The target is a YfaZ family protein from Gammaproteobacteria, with the sequence: MKASRISLMVLSLAAAPAFAGDVDLSLTNDSVKGQVNFLGSNDELQLGTGYTYREGGLDILNLDFHAQGRTAIGNLPTTAGIGMRAIGWDADELDGGAVALGGFATLNVPKVPGLSFTGGLHYAPSILAFGDSDDLTSLELRVSYRVIRNAEVFAGYRYLNTDLDRPLRGDVNLDEGVMAGMKIFF

The starting design is a 70-residue minibinder, with the sequence: QSLKEYLKDPENKEKVIQAGKDFFKIGLLIAKAQKEAGIISAAYARYYYPEGYEEYFDAAEEYYRELLFQ

Predicted starting complex, target first:
């Protein structure tokens, strides 16, 4: 019991280099989200999963799969991905889910090392929606800054909305708002 | 209870700040462990890394390590 349990846990994570990835924690005014992502296939595949709790008893689980690569938009080095987000949500009286298709891009600013901008957009039409969902739209915008090599802070906006699948149709904002958080790379 | 309402209480605000510091410390520990093991994380693949930036990160990480770990 001489070594810090936190230090041993961190050292164990650092000693498993087969899967580079990150852990991401973020808050909005009324929700909290944790996300874990892994890179595979020579950094061409990104697999992730996350959990969001929104005030009022709403639980959201996501599984993300993207093929990604490096490119440039203008003079900005860019990582872009395409793929899907499988999203399930559960409220007290309603639940649903969808497989939303889309992608993301992260633009780096060489003149300000560590600064990046990310945008992501995914959509699920009704054929890819289930339960109480009739469609689903996911949008995220983020500005990030790498403070140290294994940590960055970020702020942005996220939006997750689903139309309800029933005669008296409406929509539900599952998660929406200005967000801030931190990402730790491993 | 909204985050804005929660943060009006100074005790709650301090808890959130401390949680952020603790999470950042994990990043510092990972950075040190990976450097000692000679591992280059795929995280650098997403980041433009100009000449000399390794020395900058080394200095920044030492500064924050001293600040946060005493």

The site consists mostly of target strands and the loops between them. The binder's N-terminus lies against target L27, N29 and E55. Its second helix covers a hydrophobic surface that includes target V23, L25, M182 and I184, and its second and third helices both meet the target segment from R146 to A151. The loop joining these helices reaches target R70, P113 and F185. All structures and binding effects described here are computed rather than measured, and they may be mistaken.

The first step makes the substitution A45Q in the binder's connecting loop, which I read as a predicted gain for binding. The alanine hydrogen-bonds through its backbone to target R70, whereas the glutamine only grazes that residue in this model. Nearby, binder Y49 comes to rest on target P113, and binder Y48 leaves target P110. The loop seems to resettle, though these contacts offer no clear reason for the gain. The variant becomes the working design.

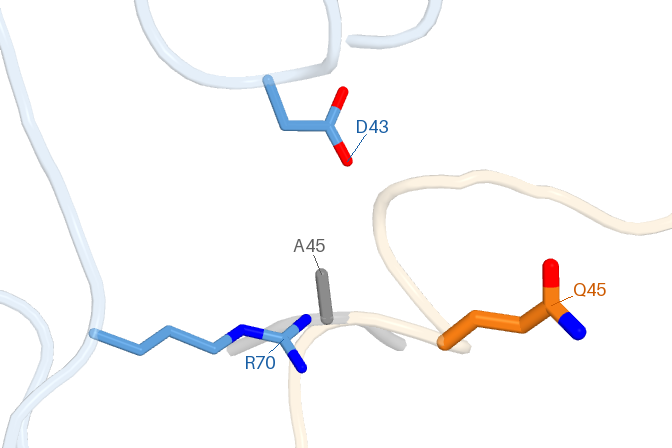
Binder substitution A45Q beside target D43 and R70, with the old side chain in gray, the new one in orange and target residues in blue. Throughout, dashed lines are the polar contacts of just the one model drawn; the text follows the consensus of the predictions, so the two can differ.

Once S2T + A43R is introduced, the binder is predicted to hold the target far more tightly. At the N-terminus, binder position 2 trades a backbone hydrogen bond to target E55 for packing against target N29. In the connecting loop, the arginine keeps the alanine's contact with target F185 and adds a salt bridge to target D22, while binder Y48 gains a hydrogen bond to target T79. The new charge pair is an attractive explanation, but neither substitution is tested alone. Both are carried forward.

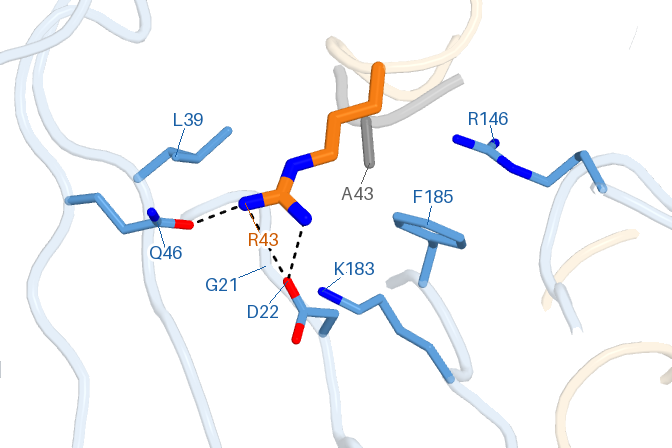
Binder substitution A43R among target residues including D22, L39 and F185.

Under Q1M + K4L, predicted binding is worse. The backbone hydrogen bonds from binder position 1 to target E55 and from position 4 to target N29 persist, and the leucine, in the first helix, also leans on N29. A hydrocarbon side chain may be a poor neighbour for that polar amide, but no lost contact accounts for the result. The working design is unchanged.

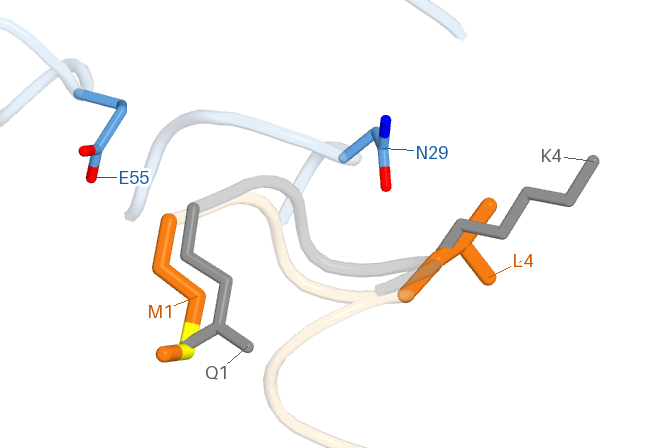
Binder substitutions Q1M + K4L beside target N29 and E55.

Carrying K4L + A42P, the modelled complex appears less stable than that of the working design. The leucine again lies against target N29, and the loop proline settles on target A20, which the alanine only brushes. Binder Y47 gains contact with target N108, while binder Y48 loses its hydrogen bond to target T79. K4L is common to this loss and the previous one, which casts suspicion on it without isolating it. The pair is set aside.

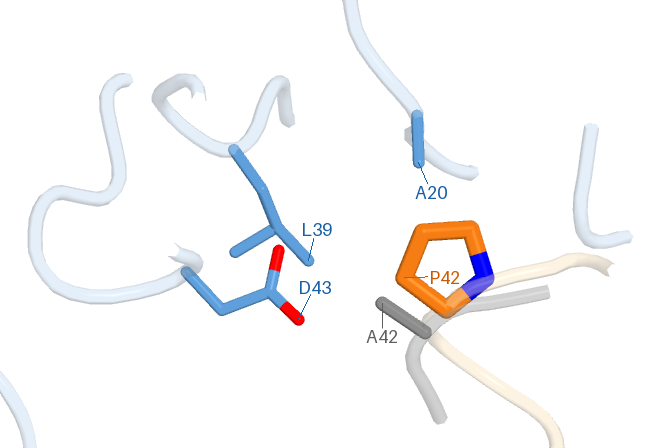
Binder substitution A42P beside target A20, L39 and D43.

Q45D is expected to leave binding about as it is. In the current working design, binder Q45 hydrogen-bonds to target R70. Aspartate turns this into a salt bridge, and binder S41 gains packing against target R149. Pairing charges carries a cost in lost hydration, which may cancel the added attraction here. Glutamine is retained.

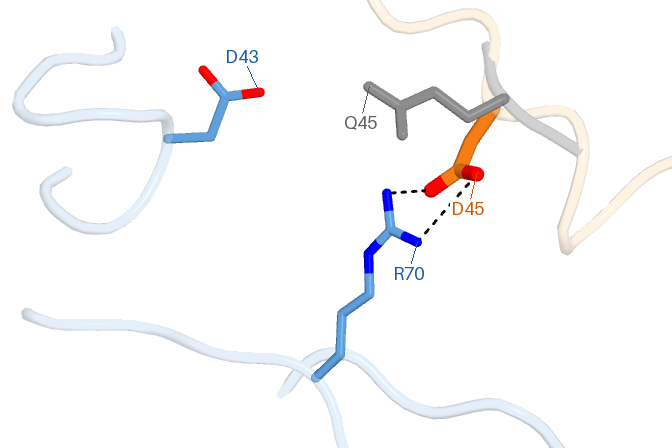
Binder substitution Q45D beside target D43 and R70.

I count the next step, Q1M + A33E + A42P, as a predicted gain for binding. The methionine preserves the backbone hydrogen bond to target E55, and position 33, in the binder's second helix, has no lasting contact with the target as either residue. The proline again rests on target A20, and its ring may also stiffen the connecting loop. This step cannot apportion the credit, but since Q1M and A42P each lose when paired with K4L, the case against that leucine grows. All three substitutions enter the working design.

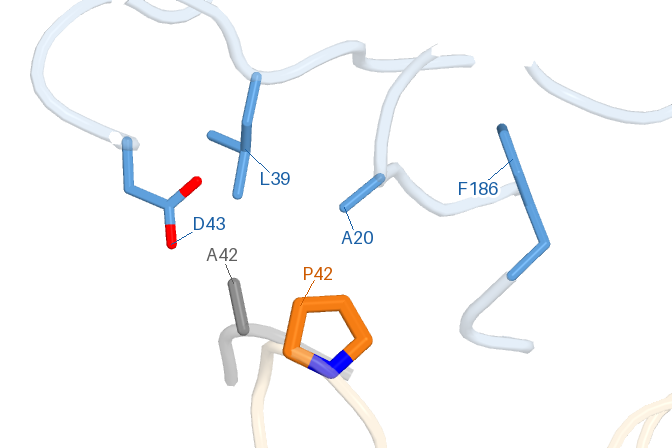
Binder substitution A42P with target A20, L39, D43 and F186.

Once the reversion M1Q is made, the binder is predicted to hold the target more loosely. Either residue makes the same backbone hydrogen bond to target E55, so the contacts leave the difference unexplained. The comparison does isolate position 1, showing that methionine is favored over glutamine in this background. M1 stays.

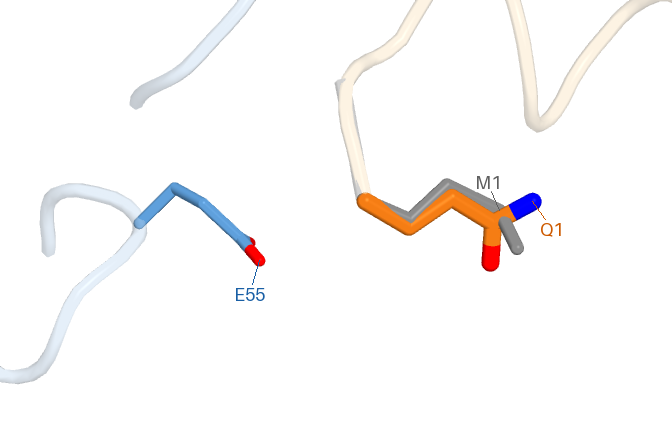
Binder substitution M1Q beside target E55.

Under F24M, computed binding is far worse. From the binder's second helix, the phenylalanine spans target V147, I148, A151 and M182. Methionine retains V147 and I148 but no longer packs against A151 or M182, and a new contact between binder F23 and target K183 does not compensate. Since both side chains are hydrophobic, the breadth and rigidity of the ring probably matter in this patch. F24 is kept.

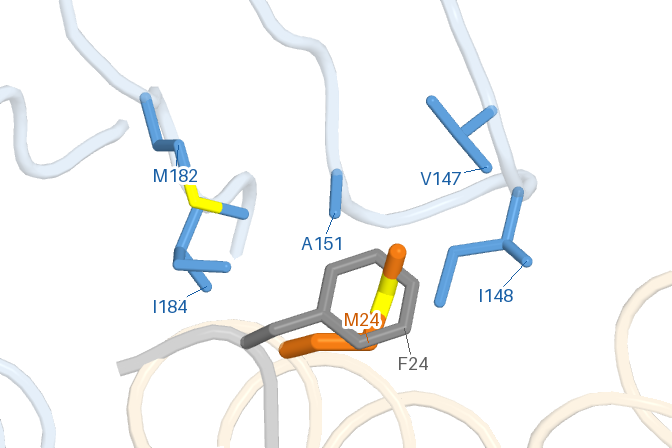
Binder substitution F24M among target V147, I148, A151, M182 and I184.

Carrying A31Q + Y47M, the modelled complex appears much less stable than that of the working design. In the second helix, the glutamine sits against target N150 as the alanine does. In the loop, the tyrosine's contact with target P77 disappears, and the methionine finds no regular partner. Binder Y44 now meets target R149, and binder R46 forms a salt bridge with target D43, suggesting a shifted loop. Aromatic rings stack well on proline, so losing that contact may be costly, although added bulk at position 31 could also contribute. Neither substitution is kept.

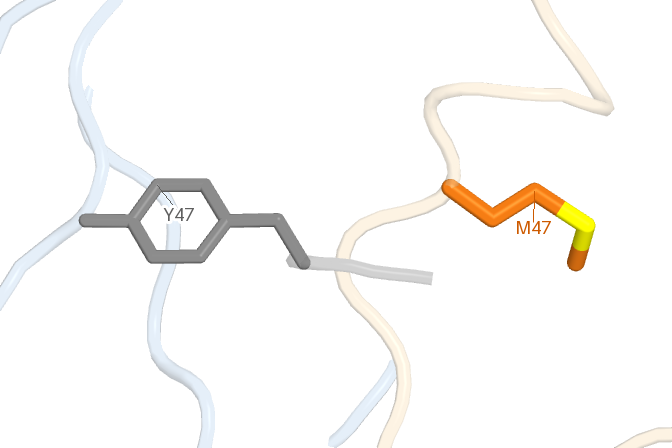
Binder substitution Y47M, with the old binder laid onto the new pose and no target residue near enough to be drawn.

S41K is expected to weaken binding. The serine, in the connecting loop, lies at the edge of contact with target R149, while the lysine engages nothing consistently. Binder Y53 gains a hydrogen bond to the backbone of target P113, but binder Y48 loses its bond to target T79. A long, positive side chain near an arginine may be repelled and so disturb the loop. Serine remains.

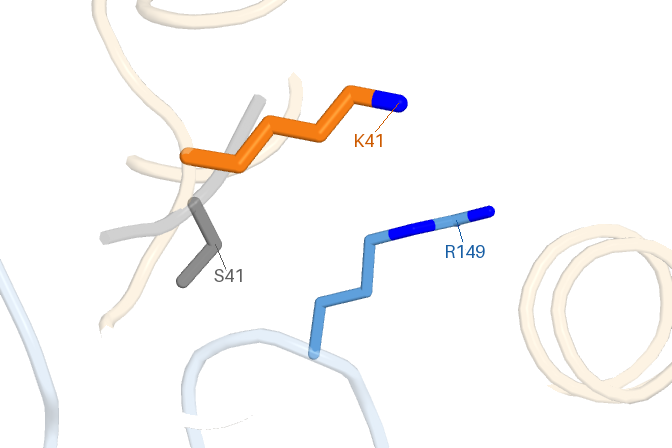
Binder substitution S41K beside target R149.

As I read the prediction, G27A + A60M + Q70R is a large loss for binding. Binder position 60, in the third helix, still only skims target V147 and I148, and the binder's terminal residue remains unengaged. The visible changes centre on the second helix, where A27 presses on target I184 and makes a backbone hydrogen bond to target N150. Binder Y44 also gains contact with target R149 and N150. However, binder I30 leaves target F186, and binder A31 and Q34 lose their hold on N150. The added methyl group may wedge the helix out of place, though it is not tested alone. The variant is discarded.

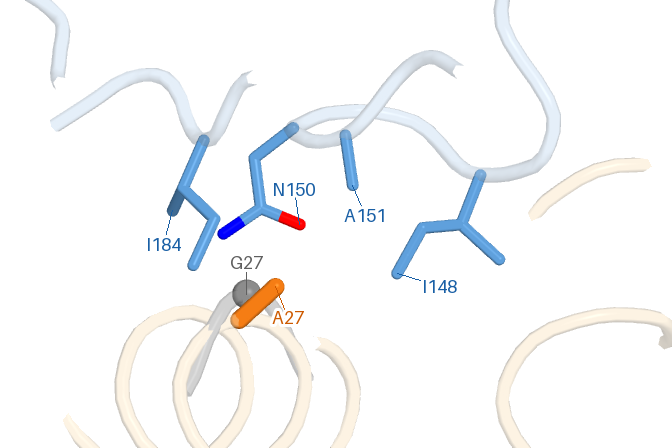
Binder substitution G27A among target I148, N150, A151 and I184.

Once F23Y + Q34H + F57E is introduced, the binder is predicted to bind far more loosely. The variant cannot be placed reliably on the target, so only the former contacts can be interpreted. Binder F23 covers target V23, L25, M182 and I184, binder Q34 hydrogen-bonds to target N150, and binder F57, in the third helix, lies across target R146, I148 and R149. A hydroxyl on a hydrophobic surface, an altered hydrogen-bonding group and a carboxylate in place of a ring could each do harm. The working design stands.

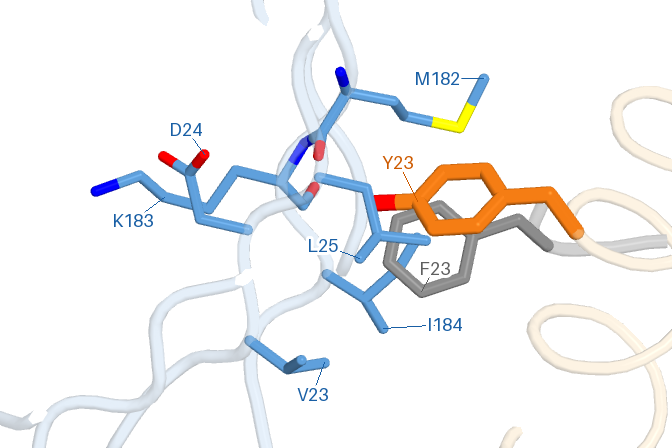
Binder substitution F23Y, with the variant laid onto the earlier design's pose, near target residues including V23, L25, M182 and I184.

Under A31N, predicted binding is essentially unaffected. The asparagine keeps the packing against target N150 and adds a hydrogen bond to it, while binder K35 comes close to the similarly charged target R149. These effects may offset each other, or the new bond may simply replace one to water. Alanine is retained, although position 31 evidently has room for a somewhat larger polar residue.

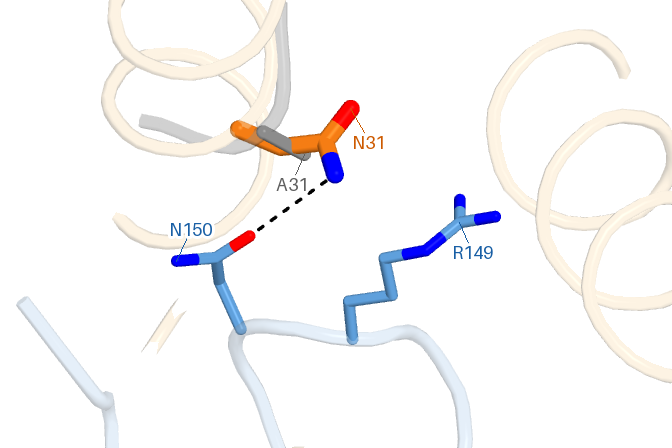
Binder substitution A31N beside target R149 and N150.

Carrying E61S, the modelled complex appears less stable than that of the working design. The glutamate, in the binder's third helix, lies along target I148 and R149, hydrogen-bonds to the backbone of R149 and forms a salt bridge with its side chain. Serine scarcely reaches either residue, and the backbone hydrogen bond from binder E54 to R149 also disappears. Both length and negative charge seem useful here, and E61 stays.

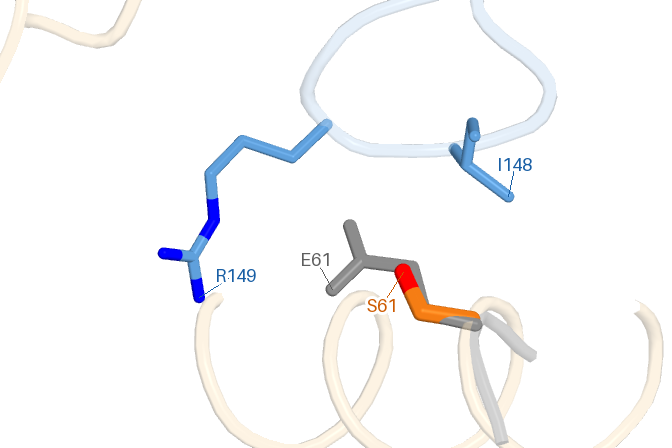
Binder substitution E61S beside target I148 and R149.

F24N + F57V is expected to weaken binding greatly. No dependable model of the complex emerges, so the new contacts are unknown. In the working design, these phenylalanines converge on target I148 from different helices, and a small amide and a short branched side chain presumably cannot cover the same surface. The result agrees with the sensitivity of position 24 under F24M, but leaves the separate cost of F57V open. Both rings are kept.

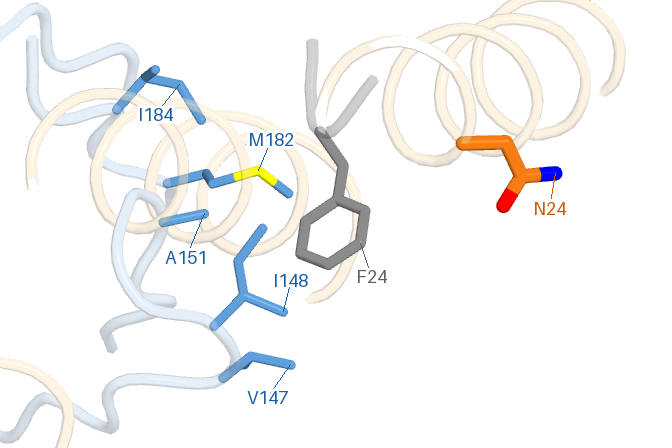
Binder substitution F24N, with the variant laid onto the earlier design's pose, near target V147, I148, A151, M182 and I184.

I take M1Q + G27A + A31S to be a large predicted loss for binding. Position 1 keeps its backbone bond to target E55, and binder A27 again meets target I184 and bonds to target N150. The serine makes only glancing contact with target R149 and N150, and binder Q34 again loses its hydrogen bond to N150. New packing of binder I26, Y44 and Y64 against target I184, R149 and I148, respectively, does not rescue the variant. The recurring disturbance around N150 points to G27A, but M1Q is unfavorable by itself and A31S may add to the cost. None is carried forward.

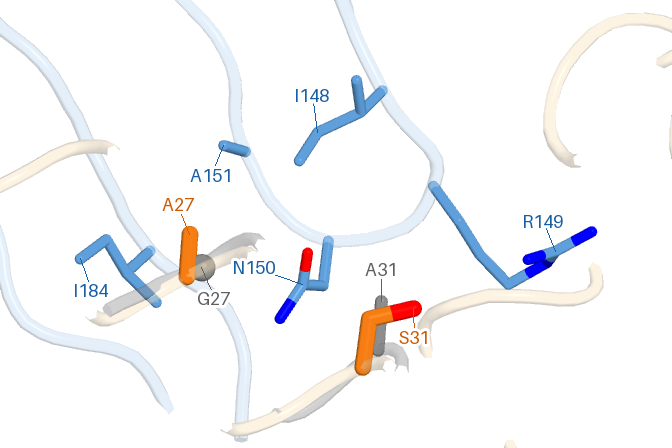
Binder substitutions G27A + A31S among target I148, R149, N150, A151 and I184.

Once L3G + Y47L + Y49D is introduced, the binder is predicted to hold the target much more loosely. In the first helix, glycine preserves backbone hydrogen bonding to target N29 but gives up the leucine's packing against target L27 and N29. In the loop, position 47 exchanges target P77 for target R146, and the aspartate abandons the tyrosine's seat on target P113 and G114. Binder Y44 gains contact with target R149, but binder R46 moves against the like charge of target R70, and binder T2 and F23 lose their packing against target N29 and V23, respectively. The changes are too widespread to assign to one substitution, and the variant is not kept.

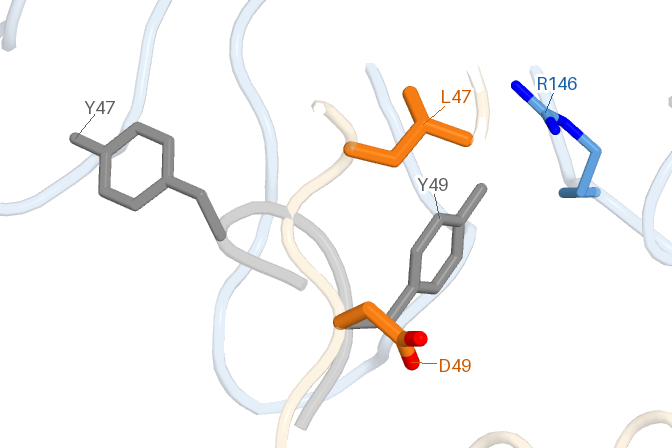
Binder substitutions Y47L + Y49D near target R146, with the old binder laid onto the new pose.

The best design overall is that of the sixth step, carrying Q1M + S2T + A33E + A42P + A43R + A45Q. Its interface is modelled with confidence, and it is predicted to bind far better than the starting design. Its sequence is: MTLKEYLKDPENKEKVIQAGKDFFKIGLLIAKEQKEAGIISPRYQRYYYPEGYEEYFDAAEEYYRELLFQ

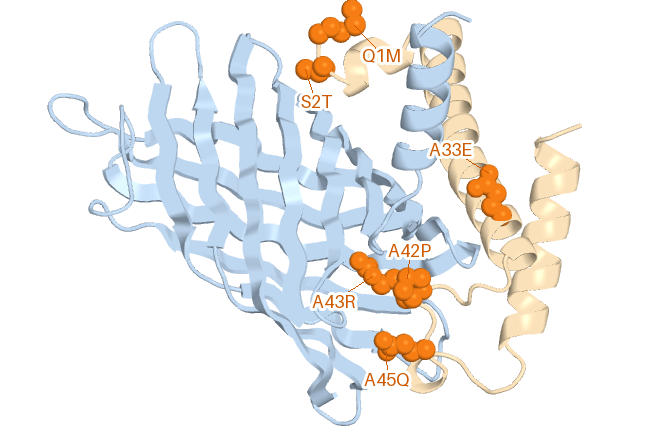
The whole final complex, with the target in pale blue, the binder in pale orange and the side chains that differ from the start as orange spheres.

Against this target, the predictions favor an aromatic core on the binder's helices. The clearest case is binder F24 over target V147, I148, A151 and M182, where even methionine falls well short. Binder F23 and F57 are supported by their contacts and by combined substitutions only. Beside this core, target R149 is better served by glutamate than by serine at binder position 61. Glycine at position 27 appears to let binder Q34 reach target N150, and position 31 accepts alanine or asparagine.

The predicted gains come from steps that alter the connecting loop, sometimes with the N-terminus. They favor glutamine or aspartate at binder position 45 facing target R70, and methionine at position 1. As parts of combinations, they also favor binder T2, P42 against target A20, and R43 paired with target D22. Binder L3, Y47 and Y49 seem worth preserving for their packing against target L27, P77 and P113, respectively. The predictions discourage lysine at binder position 41 and, less certainly, leucine at position 4 and alanine at position 27. Above all, they discourage giving up the aromatic rings that cover the target's hydrophobic strands.